Binding this site on the KTSC domain-containing protein from an Acidobacteriota bacterium meant handling two kinds of chemistry at once. Its aromatic rings and leucines offered nonpolar surface to bury, but among them lay hydroxyls and acidic side chains, which are costly to remove from water unless they find a new partner. Every structure and binding effect described here was inferred by computation, and none was observed in an experiment.

Target sequence: MRLGTVTGSSLIKKVGFLGSQASQGTLRIEFYDTTLDFQKVPYQILRGLVTAKDKSAYYFKHIYGKFDYKEI

Starting binder sequence: GEEEFLKEFKKFLKKLSKRELVVVLLRFLHALGRAGIDPEELKSLAKEFIKLEHSSKEEFREFIEQVAERYPDIFERFFRDFRRRRRRRLQ

Co-folded model of the target and the binder:
């Protein structure tokens, strides 16, 4: 999985997605100290995270607690 | 005991940069979520995190300490696991 650097976030360093843009996939979020793989995430969640002006708010509202995840 | 554990945590936090403090609280919030605390309380804590992300390092650190005092059992397990991981990396 290739990771793209995001800007404007003190929390999130890089994001990546493995799966179909038409369905669900694994969303990888690299924080500065840890990386989490969120399972069965709709592609639109990735797009929302990338385009959000406040990525920390987006993360806590739409991702955290909404999908199972594994720490890498 | 518990007072010594919290005292050690406070000393540890004083050594961290603002960015490192942000990561510590993020990991702690994840631990709180896995422990199943009230979803409304978790939302409130996340809201404070977002607000304080742009505040002074000292204000952010104090917030982490307040959360630890509010959830002492979850905090104790969280910090014990956190120290175990750091010691393993230093090997």
């Amino acid at each position: 999985m290739r990771l793209g650097t995001v800007t404007g976030s003190s929390l999130i360093k890089k994001v990546g997605f493995l799966g179909s843009q038409a369905s669900q996939g694994t969303l990888r979020i690299e924080f500065y100290d840890t990386t989490l793989d969120f399972q069965k995430v709709p592609y639109q969640i990735l797009r929302g995270l990338v385009t959000a002006k406040d990525k920390s708010a987006y993360y806590f509202k739409h991702i955290y607690g909404k999908f199972d995840y594994k720490e890498i | 005991g518990e007072e010594e554990f919290l005292k050690e945590f406070k000393k540890f936090l004083k050594k961290l940069s603002k960015r490192e403090l942000v990561v510590v609280l993020l990991r702690f919030l994840h631990a709180l979520g896995r422990a199943g605390i009230d979803p409304e309380e978790l939302k409130s804590l996340a809201k404070e995190f977002i607000k304080l992300e742009h505040s002074s390092k000292e204000e952010f650190r104090e917030f982490i300490e307040q959360v630890a005092e509010r959830y002492p059992d979850i905090f104790e397990r969280f910090f014990r696991d956190f120290r175990r991981r750091r010691r393993r990396r230093l090997q």

The 91-residue minibinder met the target mainly through helices 2 and 3, with arginines from helix 5 reaching the target's Asp33 and Glu71. Each candidate was made from, and compared with, the best design so far, which I call the reference.

The first candidate, V23A, gave a predicted gain and became the reference. In binder helix 2, Val23 had rested against the target's loop residue Asp33, whereas alanine only grazed it. Less nonpolar bulk beside a carboxylate may have helped. Elsewhere, binder His30 lost a backbone hydrogen bond to the target's Tyr64, and binder Glu53 stopped packing on the target's Ser10.

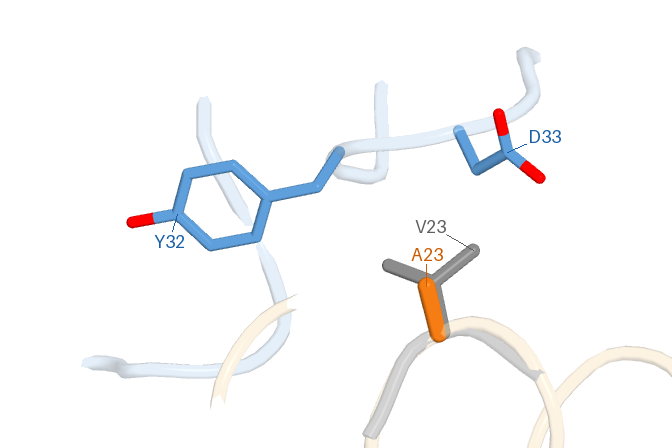
V23A beside the target's Tyr32 and Asp33, with the old side chain in gray, the new one in orange and target residues in blue. Throughout, dashed lines are the polar contacts of just the one model drawn; the discussion ignores those that don't recur across predictions.

Combining L26A, I50V and R86Y produced a predicted loss, with no reliable binding pose. Binder Leu26 in helix 2 had packed against the target's Leu11, Phe31 and Phe60, and Ile50 in helix 3 against its Ala57 and Phe60. Arg86 in helix 5 had no regular partner. Trimming two nonpolar side chains together may have hollowed the interface, but the blame could not be assigned to one edit.

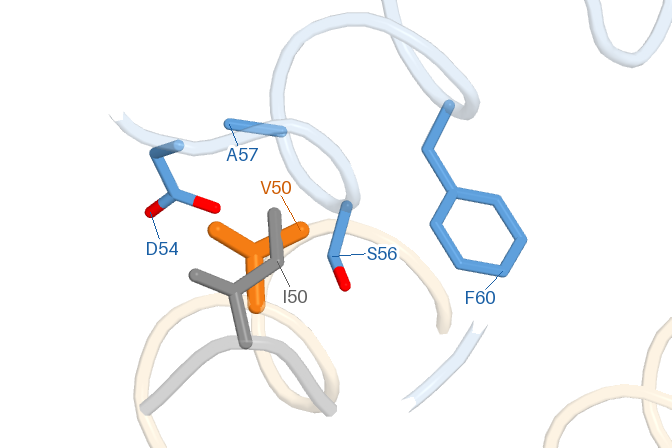
I50V with the target's Asp54, Ser56, Ala57 and Phe60.

R19F with R89K also came out as a predicted loss. At binder position 19 in helix 2, phenylalanine kept arginine's contact with the target's Tyr32 and added Ser10. In helix 5, however, Lys89 hardly reached the target's Asp33, where Arg89 had made a salt bridge. The lost charge pair was a plausible cause, though neither edit was tested alone.

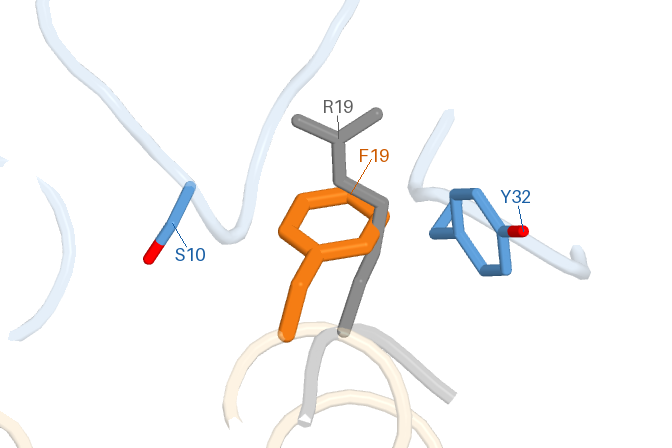
R19F near the target's Ser10 and Tyr32.

For R34M, the result was a predicted loss. Binder Arg34 in helix 2 had lain against the target's strand residue Tyr69 and hydrogen-bonded to it, including to its backbone. Methionine preserved the packing, but its side chain has no donor group, which suggested that the hydrogen bonds mattered.

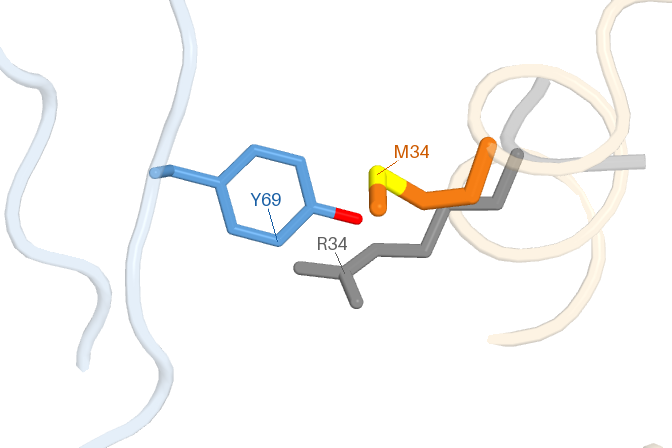
R34M against the target's Tyr69.

Pairing E53M with R85Q led to a predicted loss and left the pose uncertain. Binder Glu53 in helix 3 had hydrogen-bonded to the target's Ser10 and Ser56, despite sitting near the like-charged Asp54. Binder Arg85 had formed a salt bridge with the target's Glu71. Any relief from repulsion was apparently outweighed by giving up the carboxylate, the positive charge or both.

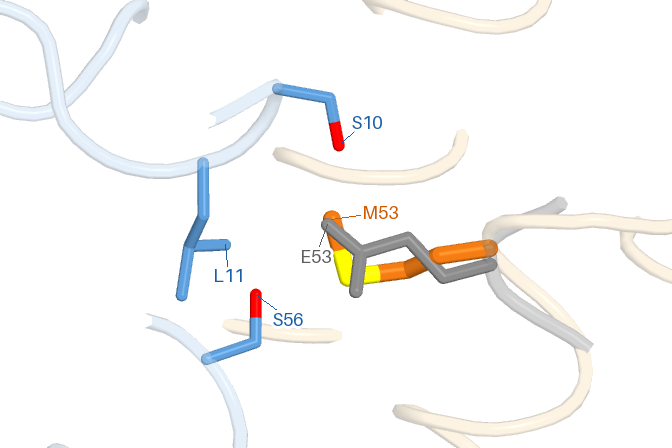
E53M laid onto the earlier design's pose, with the target's Ser10, Leu11 and Ser56.

The candidate carrying R34H registered a predicted loss. Like methionine, histidine packed on the target's Tyr69 without reproducing arginine's hydrogen bonds. Histidine can be a donor, so I inferred that this position also needed arginine's reach and geometry.

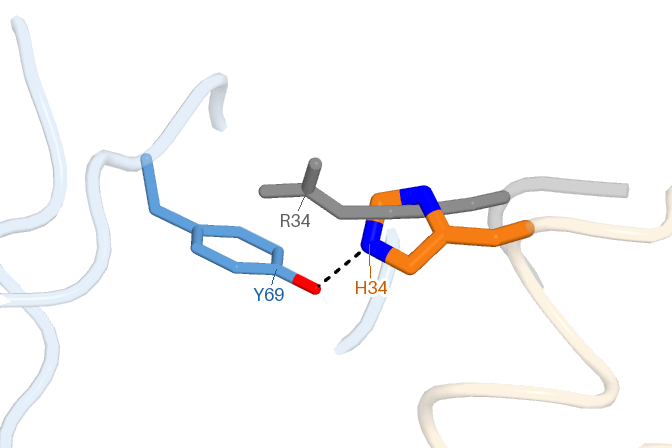
R34H against the target's Tyr69.

I50V on its own delivered a predicted gain and was carried forward. Binder Val50 retained isoleucine's contacts with the target's Ala57 and Phe60 and also packed on Ser56. The shorter side chain may have let the binder and target helices settle together more comfortably. The same edit had been part of the three-edit loss, which shows how a combination can hide a useful change.

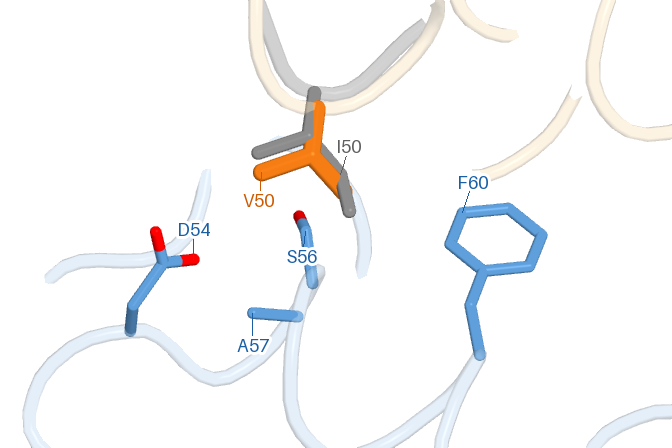
I50V facing the target's Asp54, Ser56, Ala57 and Phe60.

F49M caused a large predicted loss. Binder Phe49 in helix 3 had spanned the target's Leu11 and Phe60, but methionine reached only Leu11. Renewed packing between binder Glu53 and the target's Ser10 did not compensate. A flexible chain seemed a poor substitute for a broad, rigid ring.

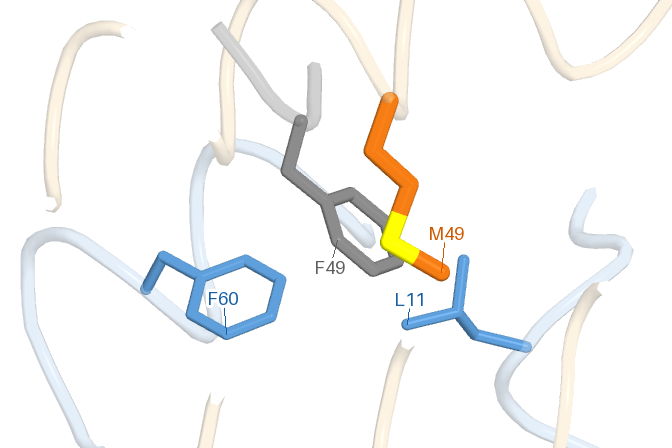
F49M with the target's Leu11 and Phe60.

Together, R19L and F49Y likewise brought a large predicted loss. Binder Leu19 still packed on the target's Tyr32, now joined by binder Glu20. Tyr49 kept the target's Phe60 but lost Leu11, and binder Val50 came away from the target's Ser56. The added hydroxyl may have fitted badly in this nonpolar patch, although R19L could have contributed. Neither replacement for Phe49 had held both of its partners.

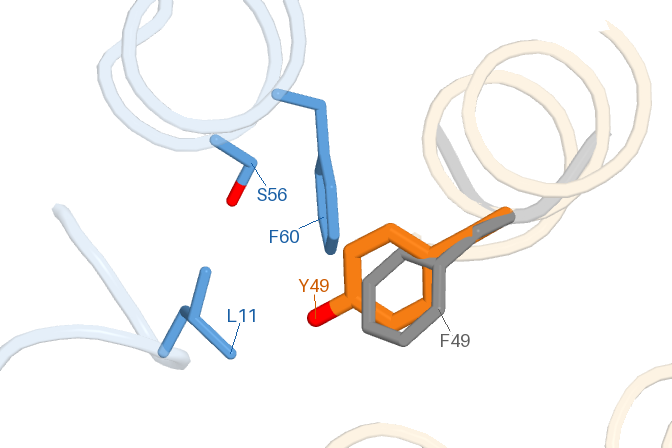
F49Y among the target's Leu11, Ser56 and Phe60.

With V22A, the predicted loss was large. Binder Val22 in helix 2 had only brushed the target's Leu11, and alanine made similarly faint contact with Ser10 and Leu11. Further along the helix, binder His30 stopped packing on the target's Phe31. These small changes did not explain so large an effect, though valine may have supported the binder's own packing.

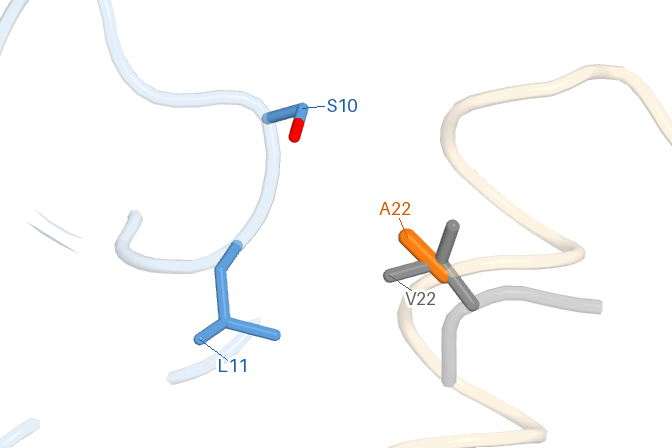
V22A near the target's Ser10 and Leu11.

H30Y resulted in a large predicted loss, and no dependable pose emerged. Binder His30 in helix 2 had packed against the target's Phe31 and Tyr64 while hydrogen-bonding to Tyr59. Tyrosine is longer and places its polar group differently, so it probably could not satisfy both the space and the hydrogen bond.

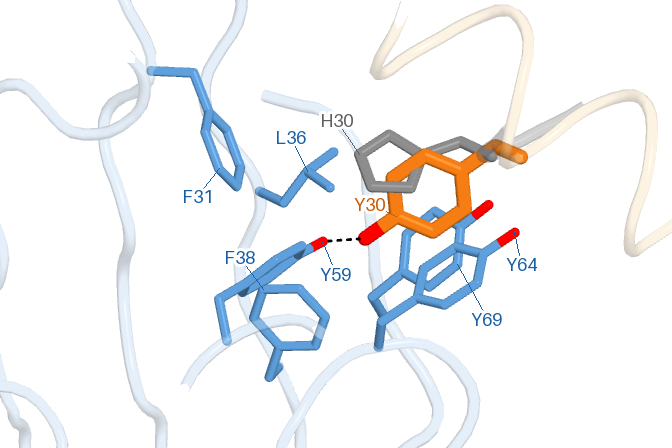
H30Y with the target's Phe31, Leu36, Phe38, Tyr59, Tyr64 and Tyr69.

V22I plus A46S yielded a predicted gain, and both edits entered the reference. Binder Ile22 made only light contact with the target's Ser10 and Leu11, while Ser46 in helix 3 packed on the target's Phe60 just as alanine had. The contacts offered no clear explanation. A benefit from bulk at position 22 would agree with the V22A result, but the two edits were not separated.

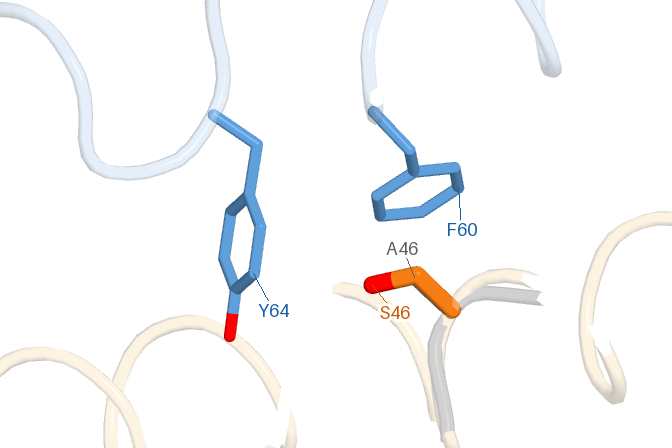
A46S beside the target's Phe60 and Tyr64.

E2H left predicted binding essentially unchanged and was not kept. Neither glutamate nor histidine at this position in binder helix 1 made lasting contact with the target, so removing the charge had little to act on.

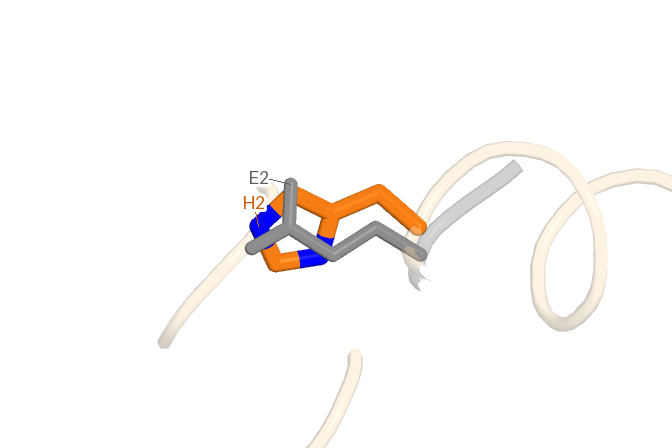
E2H, with no target residue close enough to be drawn.

The candidate with R27A, G33E and E40K showed a predicted gain and replaced the reference. In binder helix 2, Ala27 gave up arginine's salt bridge with the target's Glu71. Binder Gly33 had scarcely touched the target's Tyr64, whereas Glu33 packed on both Tyr64 and Gly65 in that loop. Position 40 in helix 3 had no stable target contact before or after. Glutamate's added surface and greater helix propensity may have helped, but the gain belonged to the set. The Arg27 salt bridge was evidently dispensable in this combination.

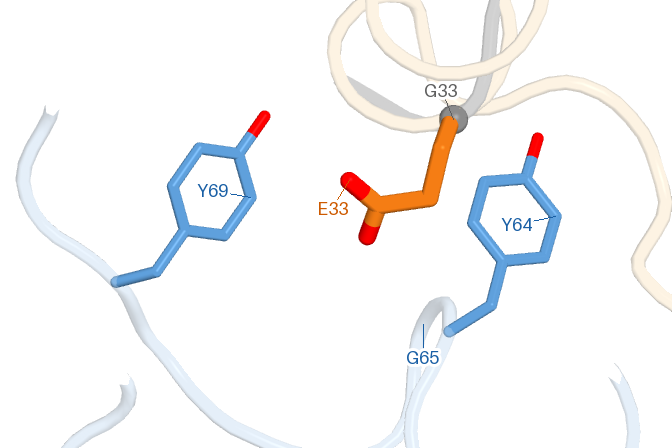
G33E alongside the target's Tyr64, Gly65 and Tyr69.

E69K made no appreciable predicted difference, so the reference stood. This position in binder helix 4 had no persistent target partner with either charge, consistent with the reversal having little effect.

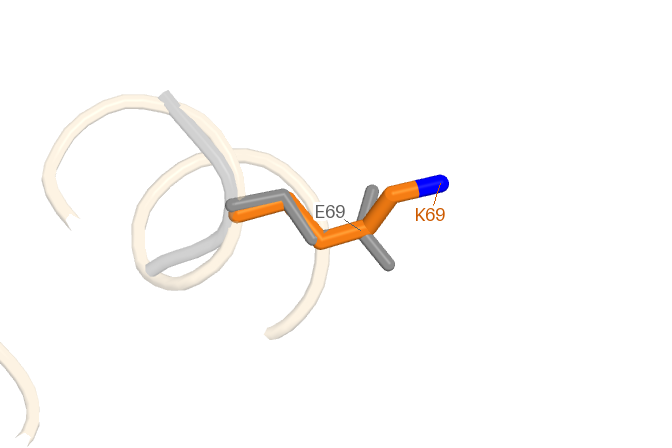
E69K, with no target residue near enough to show.

A large predicted loss followed from L26A with E33R. Binder Ala26 barely reached the target's Leu11 and lost leucine's contacts with Phe31 and Phe60, although binder Ile22 now packed on the target's Ser10 and Leu11. Binder Arg33 covered the target's Tyr64 and Gly65 as glutamate had. A cavity at position 26 was the likelier main cause, and it would fit the earlier loss involving L26A, but that edit was never isolated.

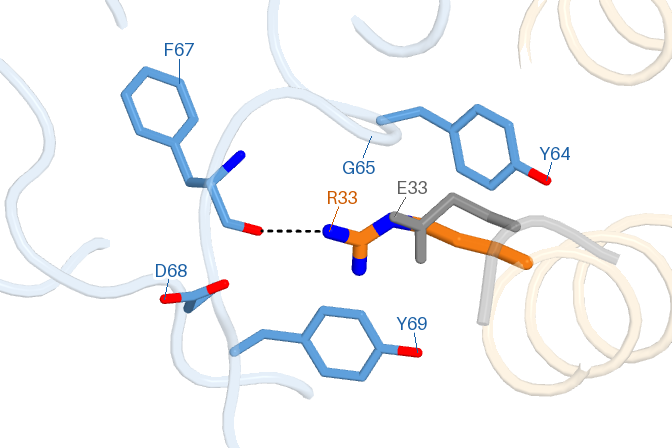
E33R with the target's Tyr64, Gly65, Phe67, Asp68 and Tyr69.

E33R paired with R77G gave a predicted loss. Binder Arg33 kept the packing on the target's Tyr64 and Gly65 and even added a hydrogen bond to the Gly65 backbone, while position 77 made no consistent target contact either way. The contacts therefore did not account for the result. Glycine may have loosened binder helix 5, or arginine may have suited position 33 less well than glutamate.

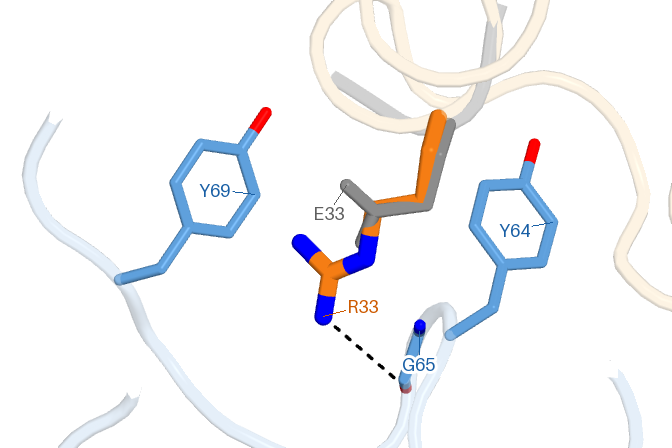
E33R beside the target's Tyr64, Gly65 and Tyr69.

The best design overall carried V22I, V23A, R27A, G33E, E40K, A46S and I50V. It represented a large predicted gain over the start, and its interface was modelled with confidence.

Final binder sequence: GEEEFLKEFKKFLKKLSKRELIAVLLAFLHALERAGIDPKELKSLSKEFVKLEHSSKEEFREFIEQVAERYPDIFERFFRDFRRRRRRRLQ

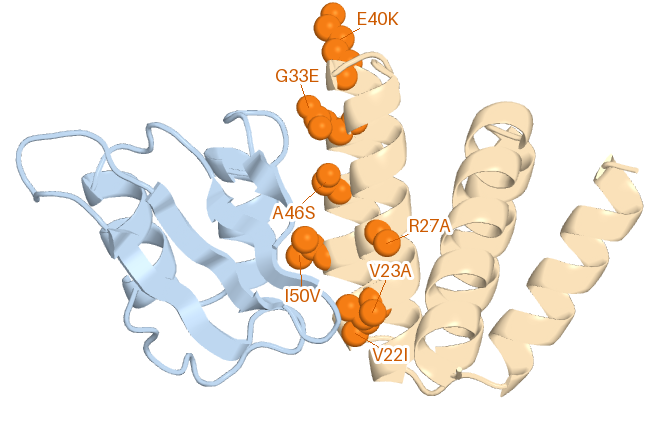
The whole final complex, with the target in pale blue, the binder in pale orange and side chains that differ from the start as orange spheres.

Above all, the predictions favored close nonpolar coverage of the target's Leu11, Phe31 and Phe60. On the binder, that meant leucine at 26 and phenylalanine at 49, with Leu29 and Leu42 extending the packing toward the target's Tyr64. Smaller side chains did better at binder positions 23 and 50, with alanine beside the target's Asp33 and valine against its Ser56, Ala57 and Phe60. Position 22 appeared to need a branched nonpolar residue. Serine at 46 and glutamate at 33 were supported only as parts of combinations.

Around that core, the predictions favored polar groups of the right reach: binder His30 to hydrogen-bond with the target's Tyr59, and Arg34 with its Tyr69. Binder Glu53, facing the target's Ser10 and Ser56, and Arg85, pairing with its Glu71, looked worth keeping, though they were only changed together. The computed results argued against shrinking positions 22 or 26 to alanine, enlarging His30 to tyrosine, or replacing Phe49 or Arg34 with side chains that kept only part of their contacts. Charge edits away from the interface, at binder positions 2 and 69, offered no predicted benefit.